# Side-chain replacements in a minibinder for a Planctomycetota S30EA protein

An arginine at the end of the target's first strand marks one side of the binding site, offering a positive charge, a long aliphatic stem and a backbone available for hydrogen bonding. The target is the sigma 54 modulation protein / S30EA ribosomal protein from Planctomycetota, and the binder is a 63-residue minibinder that meets it with a strand and two helices. All structures and binding outcomes here are computed by a model, not measured.

Target sequence: MQVQIACRHGSLRPDVQEAVVRKAEKLLTYFERVTAINLAFDLAADLVKCEILVDAEHKHNFVAHGEGPDGQTSFDQALHRMEQQVKRYKEKVQDHRRDRPLGQLAGEAEPSD

Starting binder sequence: ENVRIVSPEEFLDNLLAQLAEIARAGDREFAREYGESARRLASNFDLRDKERILEEFLRRLAQ

The predicted pose of the binder on its target:
């Protein structure tokens, strides 16, 4: 599993980078087969944006974004949103196992975005 | 370490490589979704060359 980080308009402070990486690596405990975690930051002065793109084999791709006054805040919002998507996906998969004839993902996990 | 800090250009090149693998596997719907995410990132990074490549890729998928 690989983590890559790209920043525009600046760079993350080392302590923020370490915290973000540590939290991103914990996504492995929520996803069964993560191959890559891609973090993109836009460090504009007034509003920092973060996007998280998780590759879990080419059939499952989770994308979430967040924003805030700094890198940590924007990442935490994006991560929270991603965790909610994963929980909904896992709940649907378990439910599908008992009631659905096929394992298709007819119930989309992102209705509220 | 298993963490890489990369330039925005390299970041997008890595996403393009993954997109090519998805397309080679024949999953057109997943390729479209992945390509749209990559295009938004290219736009956010102001990488017009990468954005144009992704726009053309997405147009060809729609055929």
């Amino acid at each position: 599993m690989q983590v890559q980080i790209a920043c525009r308009h600046g760079s993350l402070r080392p302590d923020v980078q370490e915290a973000v990486v540590r939290k991103a690596e914990k996504l492995l405990t929520y996803f069964e087969r993560v191959t890559a975690i891609n973090l993109a930051f836009d460090l504009a002065a007034d509003l920092v944006k973060c996007e998280i793109l998780v590759d879990a084999e080419h059939k499952h791709n989770f994308v979430a974004h967040g924003e805030g006054p700094d890198g940590q805040t924007s990442f935490d919002q994006a991560l929270h949103r991603m965790e909610q998507q994963v929980k909904r996906y896992k709940e649907k998969v378990q439910d599908h196992r008992r009631d659905r004839p096929l394992g298709q993902l007819a119930g989309e996990a992102e209705p509220s975005d | 370490e298993n963490v890489r800090i990369v330039s925005p250009e390299e970041f997008l090149d890595n996403l393009l490589a993954q997109l090519a693998e998805i397309a080679r596997a024949g999953d057109r719907e997943f390729a479209r979704e992945y390509g749209e995410s990559a295009r938004r990132l290219a736009s956010n990074f102001d990488l017009r060359d990468k954005e144009r490549i992704l726009e053309e890729f997405l147009r060809r998928l729609a055929q």

Each variant is made from, and compared with, the best design so far, called the template.

## The second helix and the amino terminus

Tyr34→Asn, in the binder's second helix, is predicted to destabilize the complex. The tyrosine lies against target Leu53, Asp55 and Asn61 and hydrogen bonds to Asp55, whereas asparagine reaches only Asn61. The shorter side chain probably cannot span the gap, and new contacts elsewhere do not compensate. Tyr34 stays.

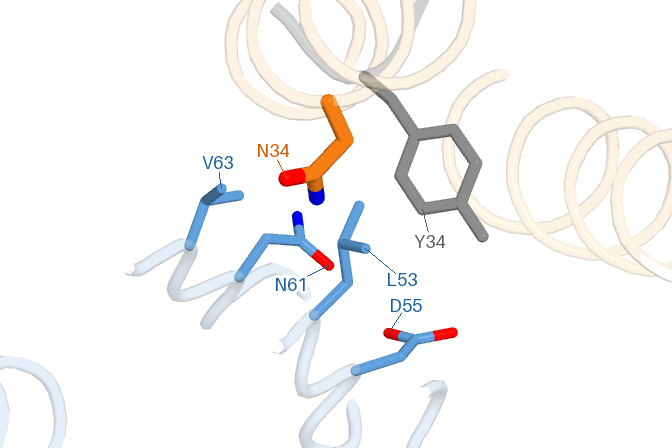
Tyr34→Asn near target Leu53, Asp55 and Asn61, with the old side chain in gray, the new one in orange and target residues in blue. Each close-up shows one of several predicted models, with close polar atoms joined by dashes; the text goes by what most predictions agree on, which may be fewer bonds.

With Glu1→Ser, at its amino terminus, the binder is predicted to bind better. Glutamate has no steady partner, but serine rests against Glu25 in the target's helix and hydrogen bonds to it. A small hydroxyl group plausibly suits this acidic neighbour better than another carboxylate does. This variant becomes the template.

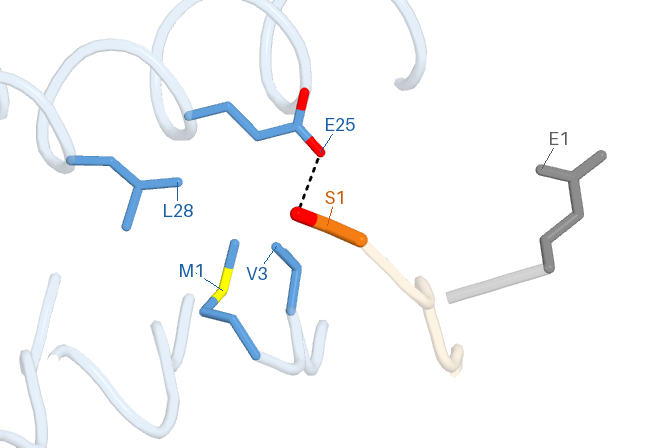
Glu1→Ser near target Met1, Val3, Glu25 and Leu28, with the old binder laid onto the new pose.

## The paired strand and the first helix

Arg4→Ala in the strand and Leu15→Asn in the first helix are together predicted to destabilize the complex greatly. Alanine keeps the backbone hydrogen bonds to target Val3 and Ile5. Binder Leu15 fits against target Asn38 and Leu53, while asparagine only grazes Leu53. The lost nonpolar packing is the likelier cause, although the replacements are not tested separately. Neither is kept.

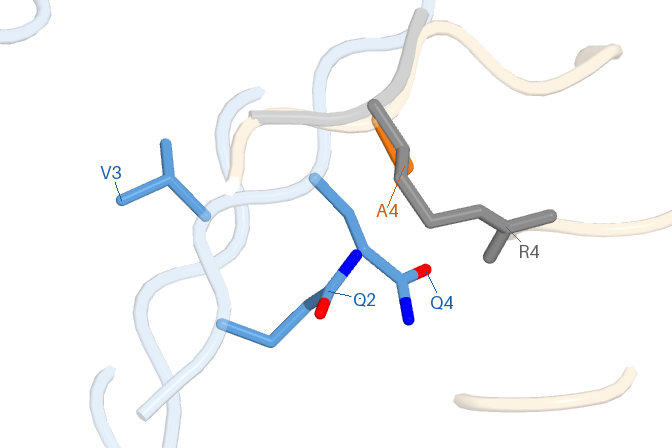
Arg4→Ala beside target Gln2, Val3 and Gln4.

The Phe11→Asn variant, altered in the first helix, is predicted to bind much worse. The phenyl ring covers target Gln4, Ala6, Asn38, Leu39 and Ala40, bridging neighbouring strands. Asparagine touches only Ala6, and the salt bridge from binder Arg40 to target Glu51 also disappears. The small target alanines appear to leave room that a large hydrophobic group needs to fill.

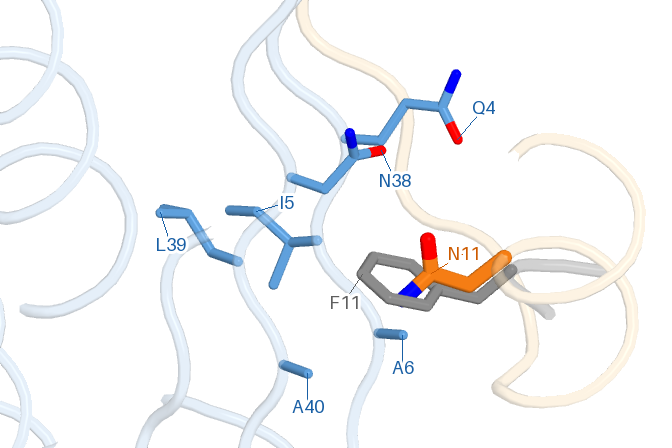
Phe11→Asn over target Gln4, Ala6, Asn38 and Ala40.

Combining Phe11→Leu with Glu33→Ser gives a variant that is predicted to bind worse. Leucine retains target Gln4, Ala6 and Asn38 but misses Leu39 and Ala40. In the second helix, serine hydrogen bonds to target Asn61, which glutamate hardly reaches. Incomplete coverage of the sheet may outweigh that new bond, but the individual effects are unresolved. The template is unchanged.

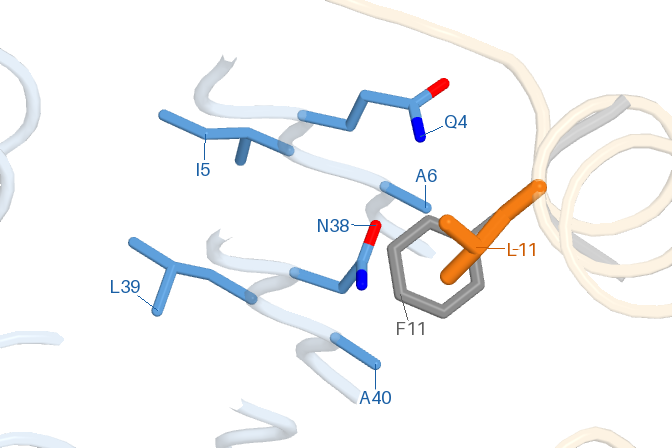
Phe11→Leu with target Gln4, Ala6, Asn38, Leu39 and Ala40.

Phe11→Asp together with Ser37→Leu is predicted to destabilize the complex severely. In the template, Phe11 covers the patch around target Ala6, while Ser37 in the second helix hydrogen bonds to target Glu51 and touches Val63. The variant cannot be placed reliably on the target, so its contacts are unknown. Burying a charge and removing a hydrogen-bonding hydroxyl could each be costly, and both replacements are dropped.

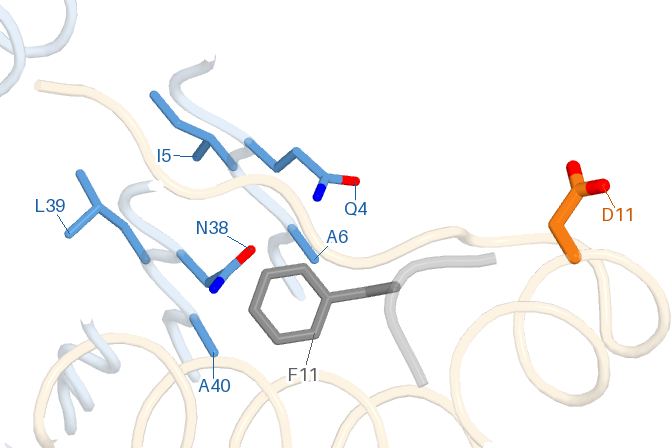
Phe11→Asp near target Ala6, Asn38 and Ala40, with the variant laid onto the earlier design's pose.

Near the start of the first helix, Pro8→Gln yields a design predicted to bind worse. Proline only brushes target Ala6 and Cys7, whereas glutamine leans on target Arg8, and further contacts form elsewhere. These gains do not explain the outcome. Proline, which is retained, may help set the shape of the binder where strand gives way to helix.

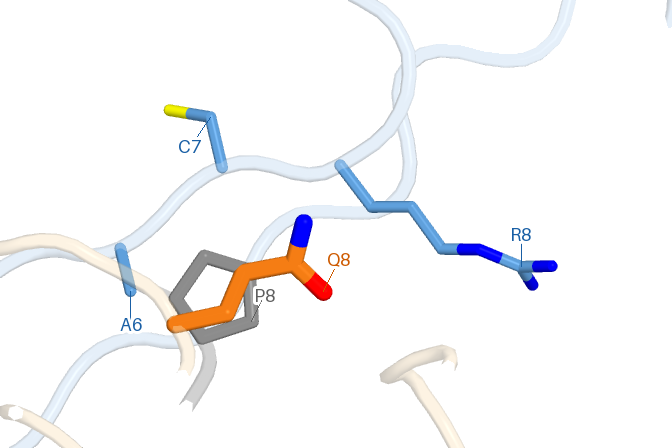
Pro8→Gln beside target Ala6, Cys7 and Arg8.

Arg4→Pro is predicted to destabilize the complex greatly. The arginine's backbone pairs with target Val3 and Ile5. Proline keeps the bond to Ile5 and touches Val3, but neither it nor binder Asn2 now hydrogen bonds to that valine. Because proline lacks an amide hydrogen and restricts the backbone, it probably opens this end of the strand pairing. Arg4 stays.

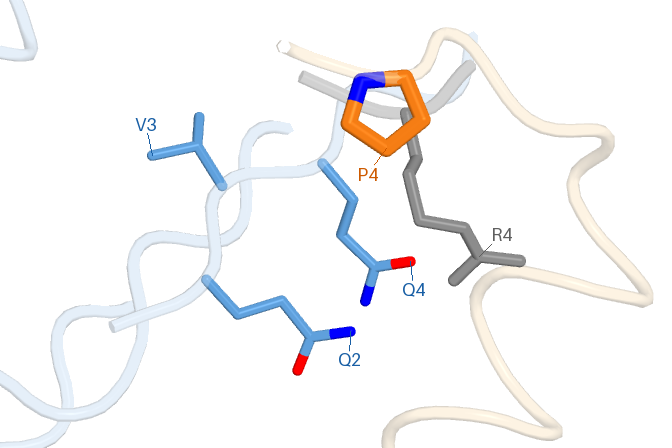
Arg4→Pro opposite target Gln2, Val3 and Gln4.

With Phe11→Val, the binder is predicted to bind much worse. Of the broad target patch beneath the ring, only Ala6 remains in contact. Valine is nonpolar yet fares poorly, as asparagine does, which suggests that this position needs size and reach as well as hydrophobicity. The template keeps Phe11.

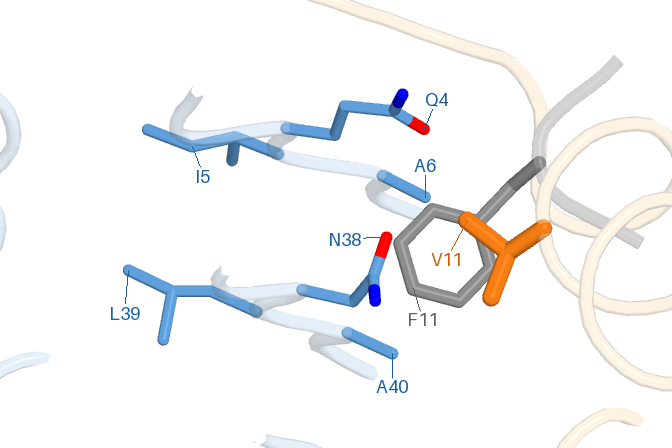
Phe11→Val over target Gln4, Ala6, Asn38 and Ala40.

## The face and edge of the target sheet

The Tyr34→His variant is predicted to bind worse. Histidine preserves the contact with target Leu53 and also meets Asn61, but lacks the tyrosine's hydrogen bond to target Asp55. Asparagine loses the same bond, so a hydroxyl held at the far end of a ring seems to be the useful feature. Tyr34 is again retained.

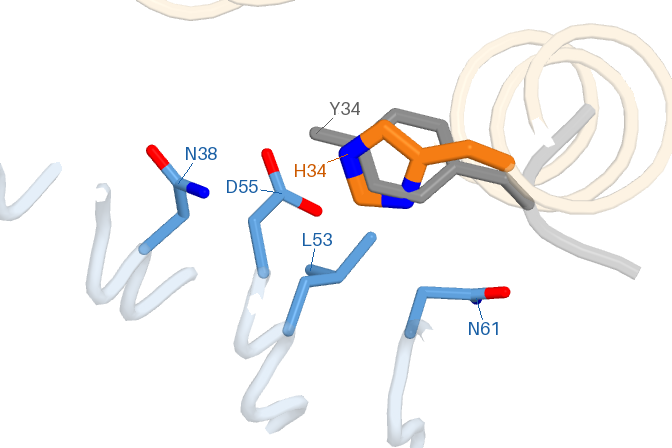
Tyr34→His among target Asn38, Leu53, Asp55 and Asn61.

Phe45→Tyr, in the second helix, leaves predicted binding essentially unchanged. Phenylalanine sits against target Arg8 and Ala40 and makes a backbone hydrogen bond with Arg8. Tyrosine stays against Arg8 and trades the other contacts for hydrogen bonds to the backbone of target Ala6 and Phe41. The exchange appears roughly even, and the template keeps phenylalanine.

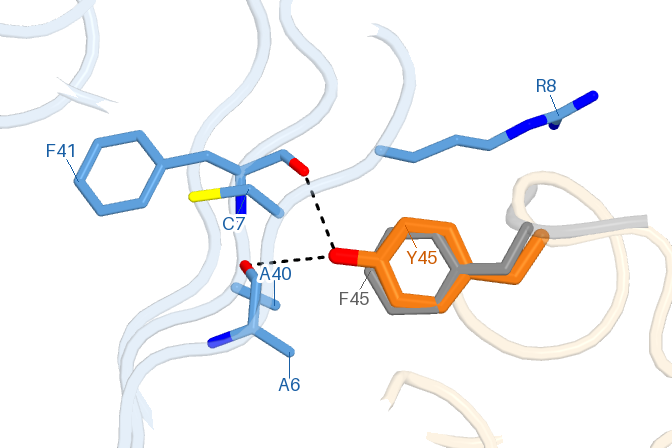
Phe45→Tyr near target Ala6, Arg8, Ala40 and Phe41.

Leu15→Gln is predicted to destabilize the complex. Leucine's close fit against target Asn38 and Leu53 dwindles to glancing contact. As in the variant containing Asn15, binder Phe11 gains target Leu53 and loses Gln4, and binder Ile5 loses target Gln17. The repeated pattern suggests that Leu15, which stays, both covers a nonpolar spot and helps seat its neighbours.

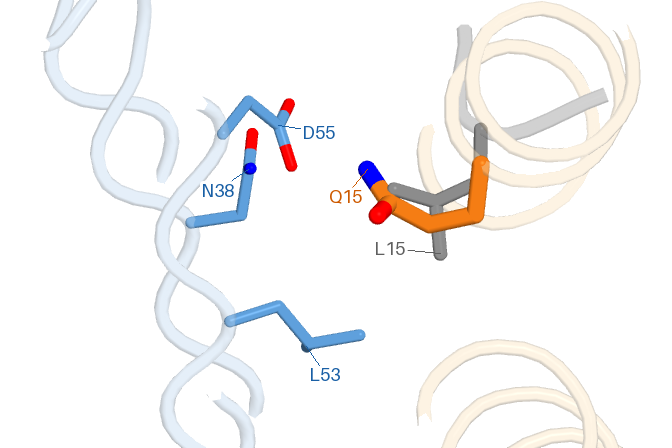
Leu15→Gln beside target Asn38, Leu53 and Asp55.

A binder carrying Arg4→Phe is predicted to bind about as well as the template. The backbone bonds to target Val3 and Ile5 persist, and the ring adds a contact with target Gln2 to no evident benefit. Taken with the proline result, this implies that the backbone matters more here than the side chain. The replacement is not adopted.

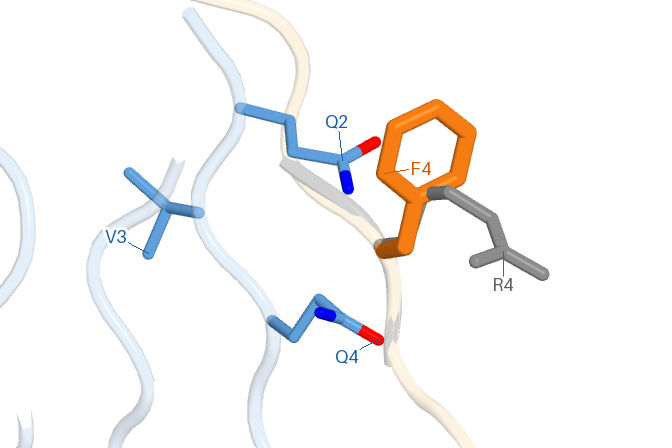
Arg4→Phe alongside target Gln2, Val3 and Gln4.

## The flanks at target Arg8 and Asn61

Ser1→His combined with Phe45→Lys is predicted to destabilize the complex greatly. Histidine loses the serine's hydrogen bond and scarcely meets target Glu25. Lysine gives up the ring's contacts with target Arg8 and Ala40 and finds no lasting partner, perhaps because the arginine repels it. Both sites lose contacts, so the cost cannot be assigned to either alone. Neither replacement is kept.

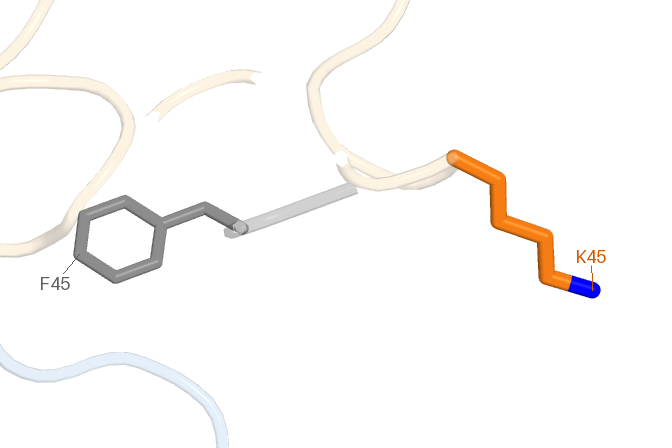
Phe45→Lys, with the old binder laid onto the new pose and no target residue close enough to be drawn.

With Phe30→Gln and Phe45→Asp, both in the second helix, the binder is predicted to bind better. Phe30 rests on target His60 and Asn61, while glutamine keeps contact with Asn61 and hydrogen bonds to its backbone. Aspartate gives up target Ala40 but forms a salt bridge with target Arg8. Either new polar interaction could account for the gain on this comparison alone. The double variant becomes the template.

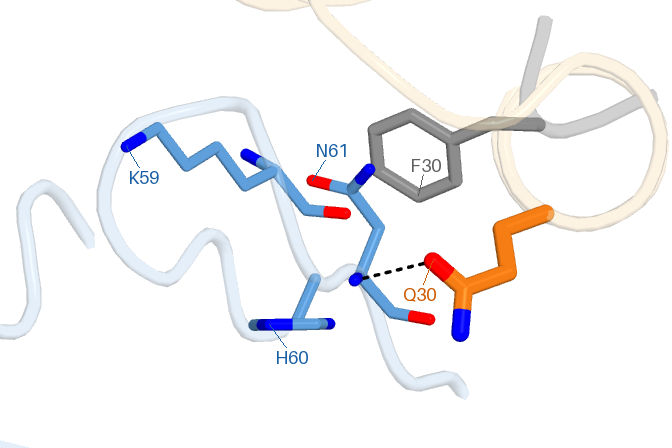
Phe30→Gln near target Lys59, His60 and Asn61.

Ile22→Glu, in the first helix, gives a variant predicted to bind much worse. Isoleucine lies against target Asp55, His58 and Asn61. Glutamate touches target Lys59 and hydrogen bonds to Asn61, but it also brings a negative charge close to Asp55. Repulsion and the loss of nonpolar cover probably outweigh the added bond, and Ile22 stays.

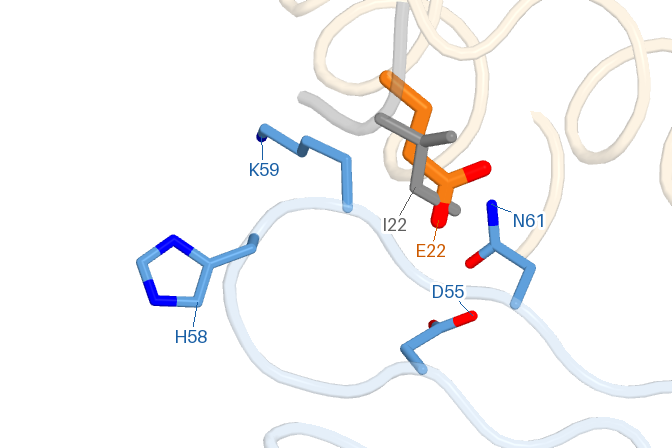
Ile22→Glu among target Asp55, His58, Lys59 and Asn61.

Asp45→Phe, which restores the starting residue, is predicted to stabilize the complex. The salt bridge gives way to ring contacts with target Ala6, Arg8 and Ala40 and a backbone hydrogen bond with Arg8. Covering this surface appears to be worth more than pairing with its charge. The variant becomes the template. It differs from the earlier Ser1 template only by Gln30, so the gain in the double variant can now be traced to the glutamine.

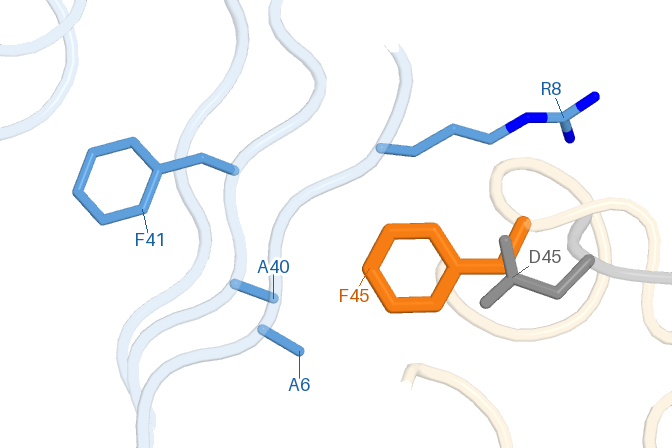
Asp45→Phe near target Ala6, Arg8, Ala40 and Phe41.

## The whole interface

The best design of the series carries Glu1→Ser and Phe30→Gln. It is predicted to bind much better than the starting design, and its interface is modelled with confidence.

Final binder sequence: SNVRIVSPEEFLDNLLAQLAEIARAGDREQAREYGESARRLASNFDLRDKERILEEFLRRLAQ

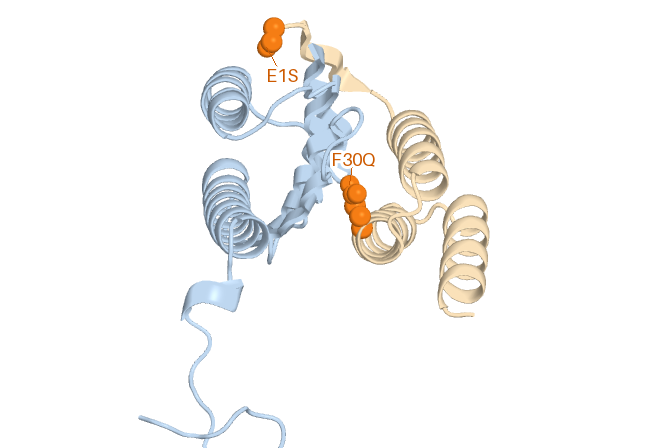
The final complex, with the target in pale blue, the binder in pale orange and the side chains changed by Glu1→Ser and Phe30→Gln as orange spheres.

The predictions favor a binder whose strand pairs through the backbone of positions 2, 4 and 6 with target Val3 and Ile5, and whose helices lay large nonpolar side chains across the sheet. Binder position 11 prefers phenylalanine over the target alanines, position 15 prefers leucine beside target Leu53, and position 45 prefers an aromatic ring, phenylalanine or tyrosine, against target Arg8. Around this core, the predictions favor neutral hydrogen-bonding groups of suitable length: Ser1 for target Glu25, Gln30 for target Asn61 and Tyr34 for target Asp55. They also support keeping binder Pro8 and Ile22.

The binder changes they disfavor are proline at position 4, smaller or polar residues at 11, amides at 15, shorter side chains at 34 and an acid at 22 beside target Asp55. Lysine at 45, near target Arg8, is probably also best avoided, although that evidence comes only from a double replacement.